# Minibinder substitutions against cytokinin riboside 5'-monophosphate phosphoribohydrolase

The target is cytokinin riboside 5'-monophosphate phosphoribohydrolase from unclassified Alphaproteobacteria.

Target sequence: MTAYRTAVQARAHNGQEAPFSVCVFCGSRTGVRPLYSTLATALGHRLAAARIRLVYGGGSIGLMGVLARAALERGGTVTGVIPRFLEKMEVAQTGLSELVRVTSMHERKAHMASLANAFVALPGGTGTLDELIETTTWAQLGLHDKPIFLLGPADYWRPLRALIDHMVAEGFAARDTASLMRHPDGLDALMPALEALRGTSATASGTTRLS

Starting binder sequence: SAAEELRRRQREFLEELERDKREYPVRDPKDQGYVERLRAAAMSGGPSAVAFAVLRMDKFFARIAAERAREQQ

All structures and binding changes here are computed predictions, unconfirmed by measurement.

## Helix 3 positions 48, 49 and 61

Problem 1. If the binder carried S48Q, would binding suffer?

Solution. Yes, predicted binding suffers. Neither version settles into a reliable pose, so contacts cannot explain why. The starting design remains the current lead.

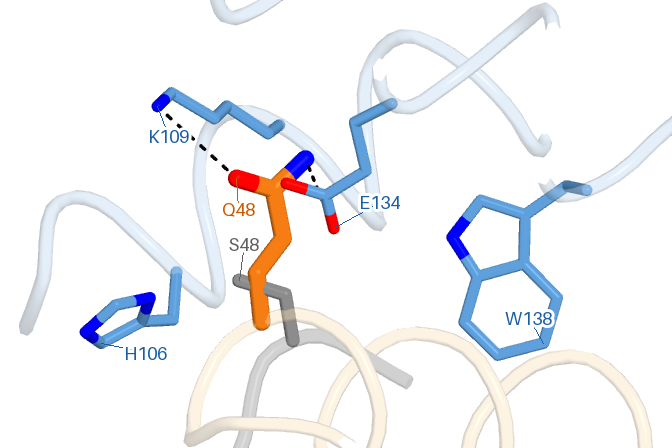
S48Q with target H106, K109, E134 and W138, showing the old side chain in gray, the new in orange and target residues in blue. Only one of the repeated predictions is pictured each time, with dashes for its possible hydrogen bonds; the description keeps to bonds found in a majority of the models.

Problem 2. Would A49I+F61L strengthen the binder's grip?

Solution. Yes, the modelled grip strengthens, and the pair is carried forward. The binder now takes a definite pose, with I49 against target W138 and L61 making no lasting contact. Added hydrophobic packing may help, but this trial cannot separate the substitutions.

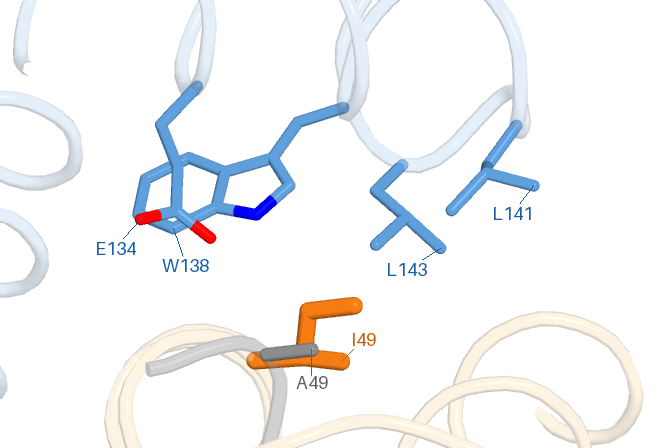
A49I with target E134, W138, L141 and L143.

## The binder's aromatic residues 34 and 52

Problem 3. What does Y34A+F52N do to affinity?

Solution. It sharply lowers predicted affinity. In the current lead, Y34 on helix 2 hydrogen-bonds to the backbone of target L143 and touches target L143 and L210. F52 on helix 3 nestles among target A110, A113, S114, W138 and L143. Without both rings, the binder's placement becomes uncertain.

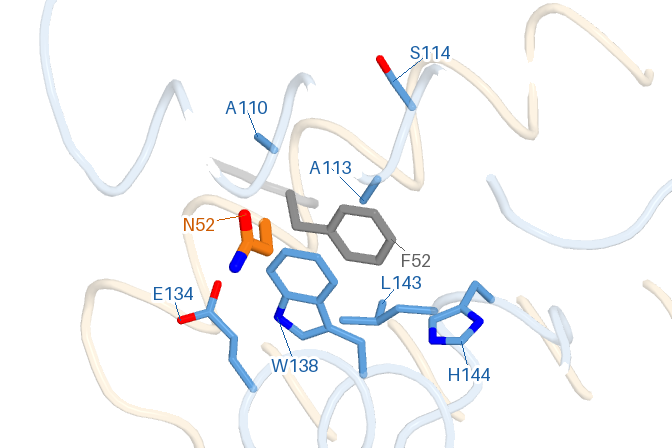
F52N, part of Y34A+F52N, with target A110, A113, S114, W138 and L143.

Problem 4. Does F52N alone make a better or a worse binder?

Solution. A much worse one, by prediction. Even with Y34 present, no dependable pose remains. Small, polar asparagine probably cannot fill the largely hydrophobic site that phenylalanine occupies.

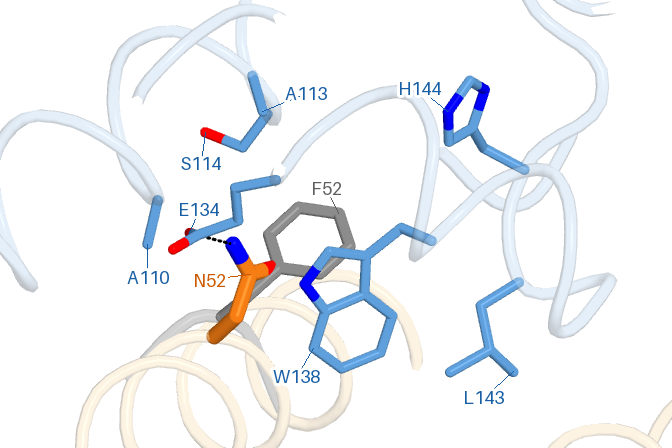
F52N with target A110, A113, S114, W138 and L143.

Problem 5. Could Y34A alone weaken the interaction?

Solution. Yes, it is predicted to, though less severely than F52N. Alanine lacks the ring and hydroxyl with which tyrosine engages target L143, and the pose again becomes uncertain. Each aromatic residue appears to matter on its own.

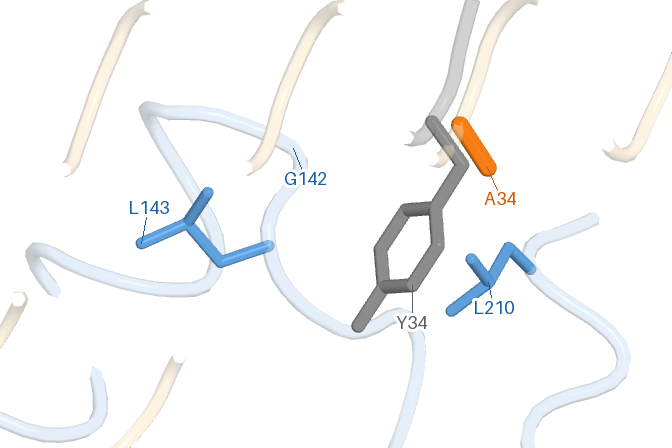
Y34A with target G142, L143 and L210.

Problem 6. If F52Q were made, would binding suffer?

Solution. Yes, computed binding suffers badly, and no clear pose emerges. Glutamine is longer than asparagine yet also fails, suggesting that the site by target W138 and L143 needs nonpolar bulk.

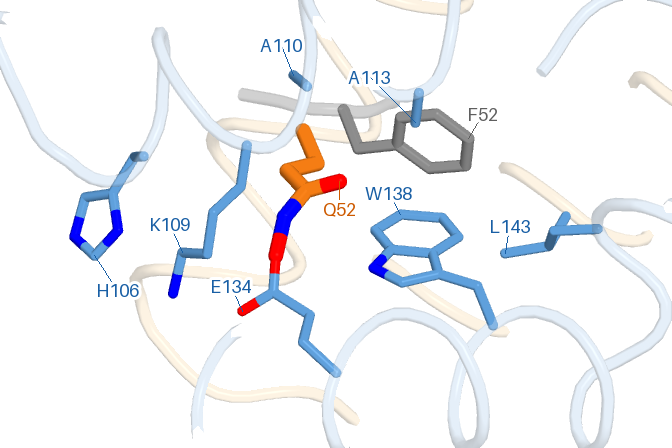
F52Q with target A110, A113, W138 and L143.

## Around the target's C-terminal tail

Problem 7. Would R63A strengthen the grip?

Solution. No, predicted binding stays roughly level, and the current lead keeps R63. Alanine removes a positive charge beside target R209 while still touching that residue, and binder F60 gains contact with target L210. This pairing of like charges apparently costs little.

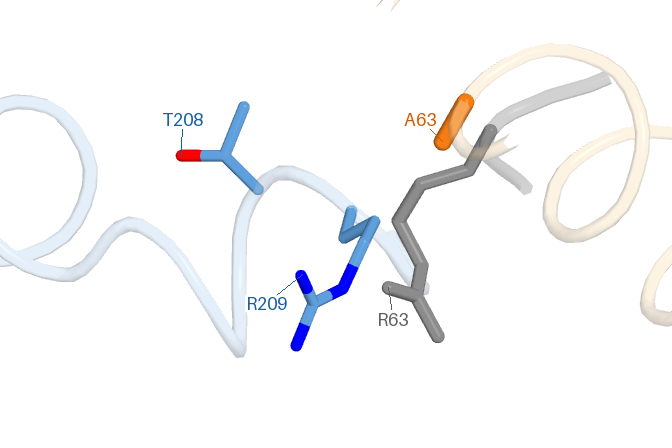
R63A with target T208 and R209.

Problem 8. What does R56M do to affinity?

Solution. It raises predicted affinity and joins the current lead. R56 on helix 3 hydrogen-bonds to target S114 and the backbone of target L210 and S211, but lies near the positive target K146. Methionine simply rests against target S114, while binder E16 gains contact with target M1. Relief of charge repulsion may outweigh the lost hydrogen bonds.

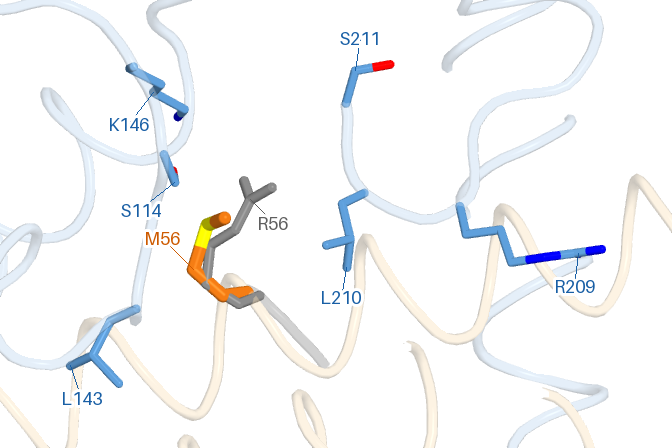
R56M with target S114, K146, L210 and S211.

Problem 9. Does Y34N make a better or a worse binder?

Solution. A far worse one is predicted. Asparagine still touches target L210 but loses tyrosine's hydrogen bond and packing with target L143. Binder R37 also loses its bond to the backbone of target G142, and binder I49 leaves target W138. Together with Y34A, this suggests that tyrosine steadies the wider interface.

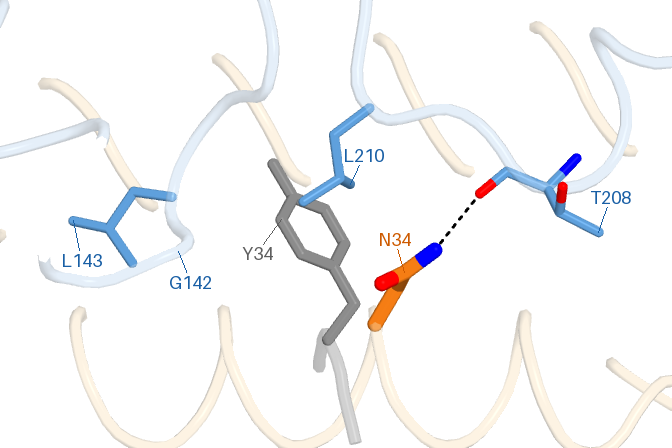
Y34N with target G142, L143 and L210.

Problem 10. Could D28W+A65Y weaken the interaction?

Solution. Yes, the modelled interaction weakens greatly, leaving no trustworthy pose. D28, in a binder loop, forms a salt bridge with target R209, whereas binder A65 has no stable partner. Losing the bridge or adding bulky rings could be responsible; neither substitution is tested alone.

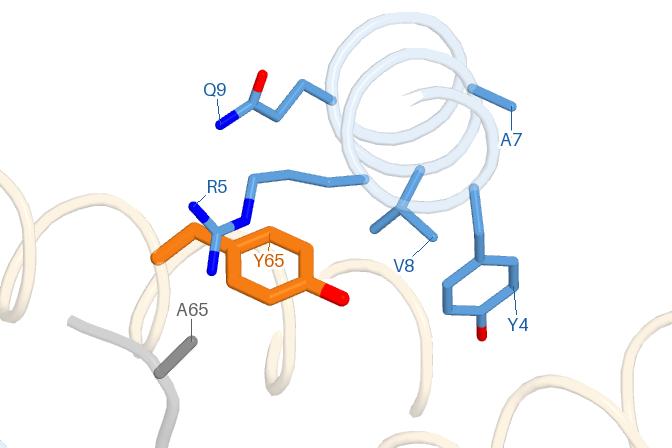
A65Y with target Y4, R5, A7, V8 and Q9.

## The surface around target L143, W138 and H106

Problem 11. If A41S+D58I were made, would binding suffer?

Solution. Yes, predicted binding suffers greatly, and the binder cannot be placed reliably. In the current lead, A41 on helix 2 sits against target L143, while D58 makes no consistent contact. A hydroxyl may be unwelcome beside that leucine, but D58I could also contribute.

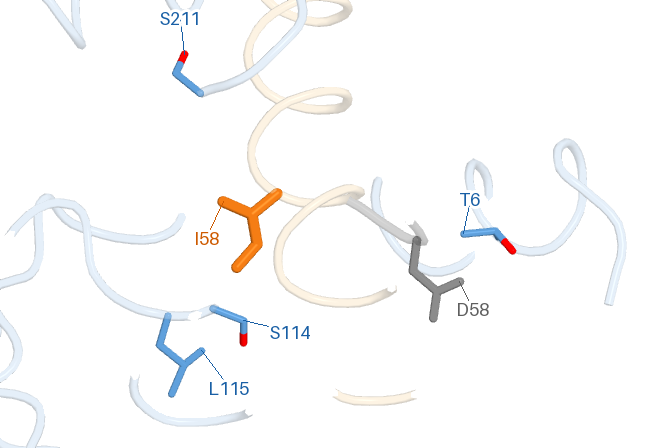
D58I, laid onto the earlier design's pose, with target T6, S114, L115 and S211.

Problem 12. Would I49T strengthen the grip?

Solution. Yes, the computed grip strengthens, and T49 is carried forward. Threonine preserves isoleucine's packing against target W138 and adds a hydrogen bond to it, although binder E16 loses contact with target M1. A compact branched side chain with a hydroxyl plausibly suits tryptophan, whose ring carries a hydrogen-bond donor.

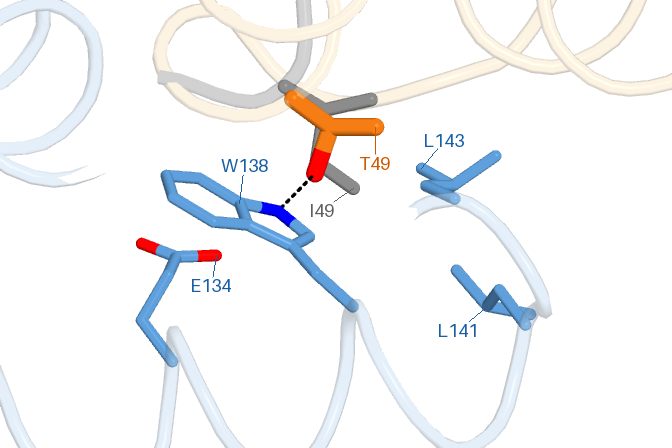
I49T with target E134, W138, L141 and L143.

Problem 13. What does S48Q do to affinity in the current lead?

Solution. It lowers predicted affinity steeply. Serine hydrogen-bonds to target H106 and E134. Glutamine touches target H106, E134 and W138 and keeps the bond to E134, but loses the one to H106. Since it also loses in the first trial, the longer side chain probably fits this spot poorly.

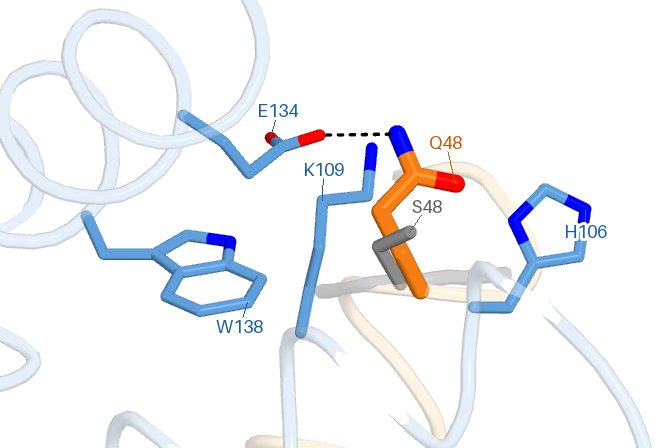
S48Q with target H106, K109, E134 and W138.

## Helix 3 near the target's termini

Problem 14. Does D58R make a better or a worse binder?

Solution. Neither; predicted binding is comparable, so D58 stays. Aspartate only grazes target Y4, and arginine finds no regular partner. Charge seems to matter little at this peripheral position.

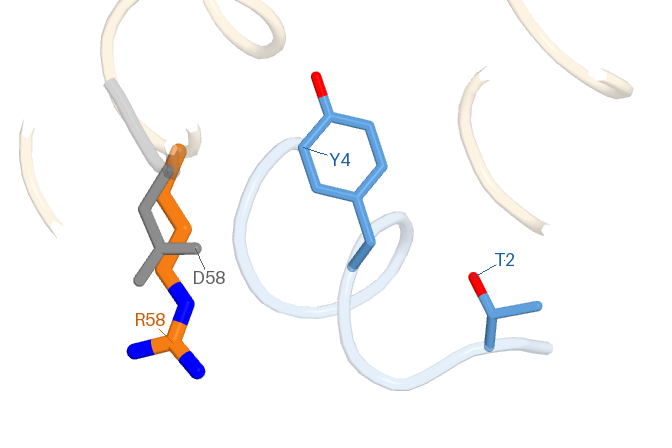
D58R with target T2 and Y4.

Problem 15. Could L61F weaken the interaction?

Solution. Unlikely; it is predicted to strengthen it, so the current lead regains its starting phenylalanine. Neither residue contacts the target consistently, and binder S48 loses its bond to target E134, so the contacts do not explain the gain. The result hints that A49I drives the improvement in trial 2, though the background differs.

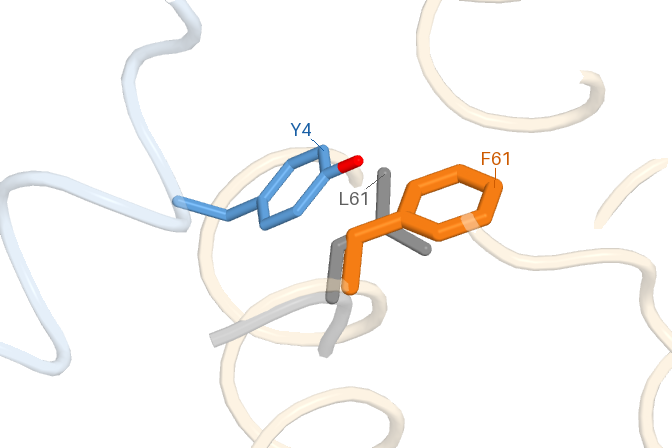
L61F with target Y4.

## Side chains near target L141 and R209

Problem 16. If T49R were made, would binding suffer?

Solution. Yes, modelled binding suffers severely. Arginine gives up threonine's hydrogen bond to target W138 and leans on target L141 instead. It is probably too long and too charged for a site that accepts isoleucine and threonine.

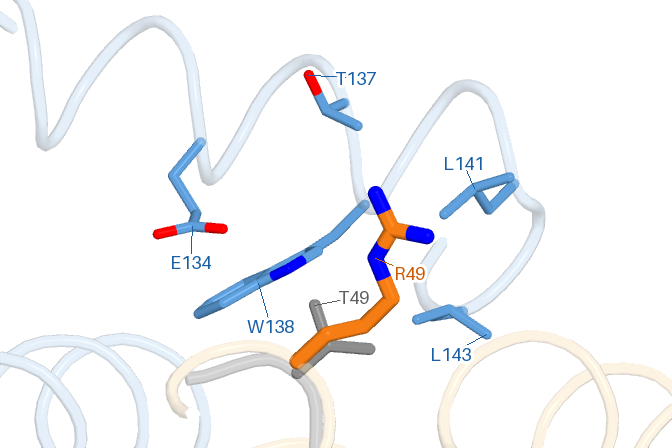
T49R with target E134, T137, W138, L141 and L143.

Problem 17. Would F60L strengthen the grip?

Solution. No, predicted binding stays about where it is, and F60 is retained. Phenylalanine has no persistent target contact, and leucine merely brushes target R209. Binder S48 gains hydrogen bonds to target K109 and E134, without evident benefit.

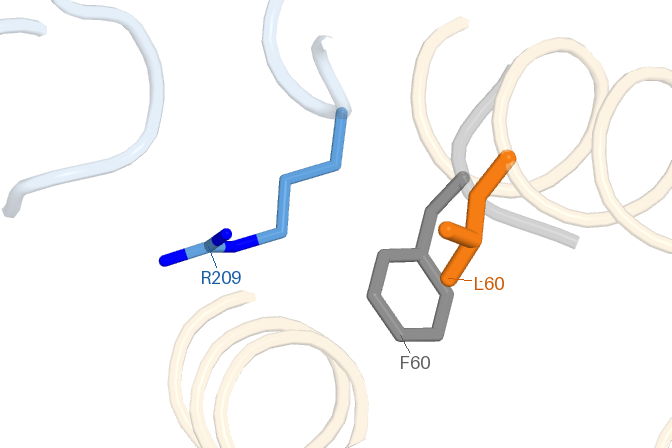
F60L with target R209.

Problem 18. What does A41I do to affinity?

Solution. It greatly lowers computed affinity. Isoleucine keeps alanine's contact with target L143 and reaches target L141, but the binder shifts. Binder L55 now meets target Y4, while R37 loses its backbone bond to target G142 and M56 leaves target S114. The added bulk likely pushes helix 2 out of a close fit.

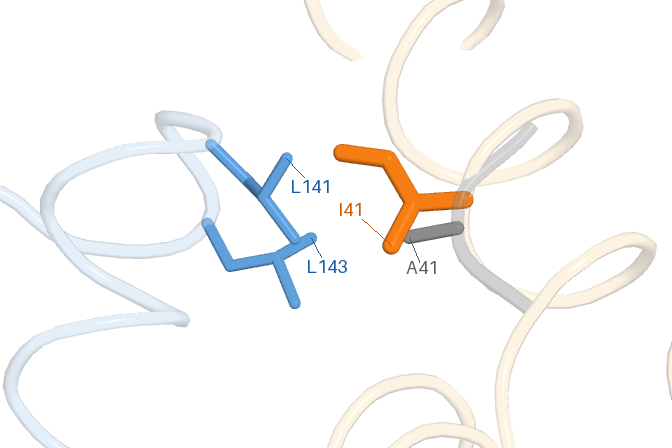
A41I with target L141 and L143.

## The whole interface

The best design comes from trial 15 and is predicted to bind far better than the start. It carries A49T+R56M, with position 49 changed by way of isoleucine and position 61 restored to phenylalanine.

Final binder sequence: SAAEELRRRQREFLEELERDKREYPVRDPKDQGYVERLRAAAMSGGPSTVAFAVLMMDKFFARIAAERAREQQ

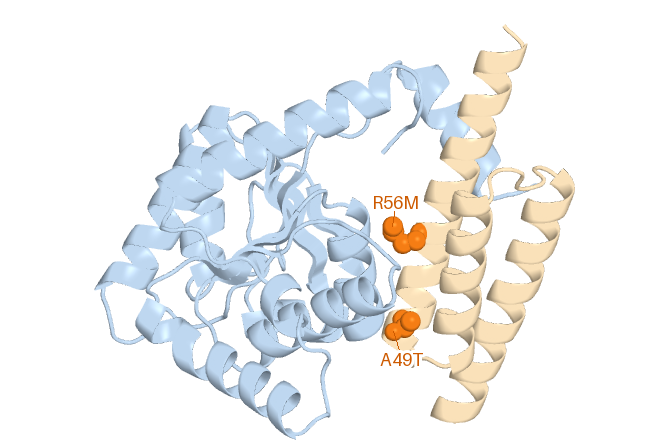
The final complex, with the target in pale blue, the binder in pale orange and the side chains from A49T+R56M as orange spheres.

The predictions favor two aromatic anchors on the binder: F52 among target A110, A113, W138 and L143, and Y34 bonded to the backbone of target L143. Around them they favor compact side chains, with A41 against target L143, S48 bonded to target H106 and T49 bonded to target W138. Neutral M56 is preferred to arginine near target K146, and F61 to leucine for reasons the contacts leave open.

Other modelled contacts are never varied directly, including binder R9's salt bridge with target E107 and the bonds from binder R37 and K59 to the backbone of target G142 and S114, respectively. Binder positions 58, 60 and 63 tolerate the single substitutions tried. The predictions argue against small or polar replacements for the aromatic anchors, a bulky residue at 41, and long side chains at 48 or 49, even where these touch more of the target.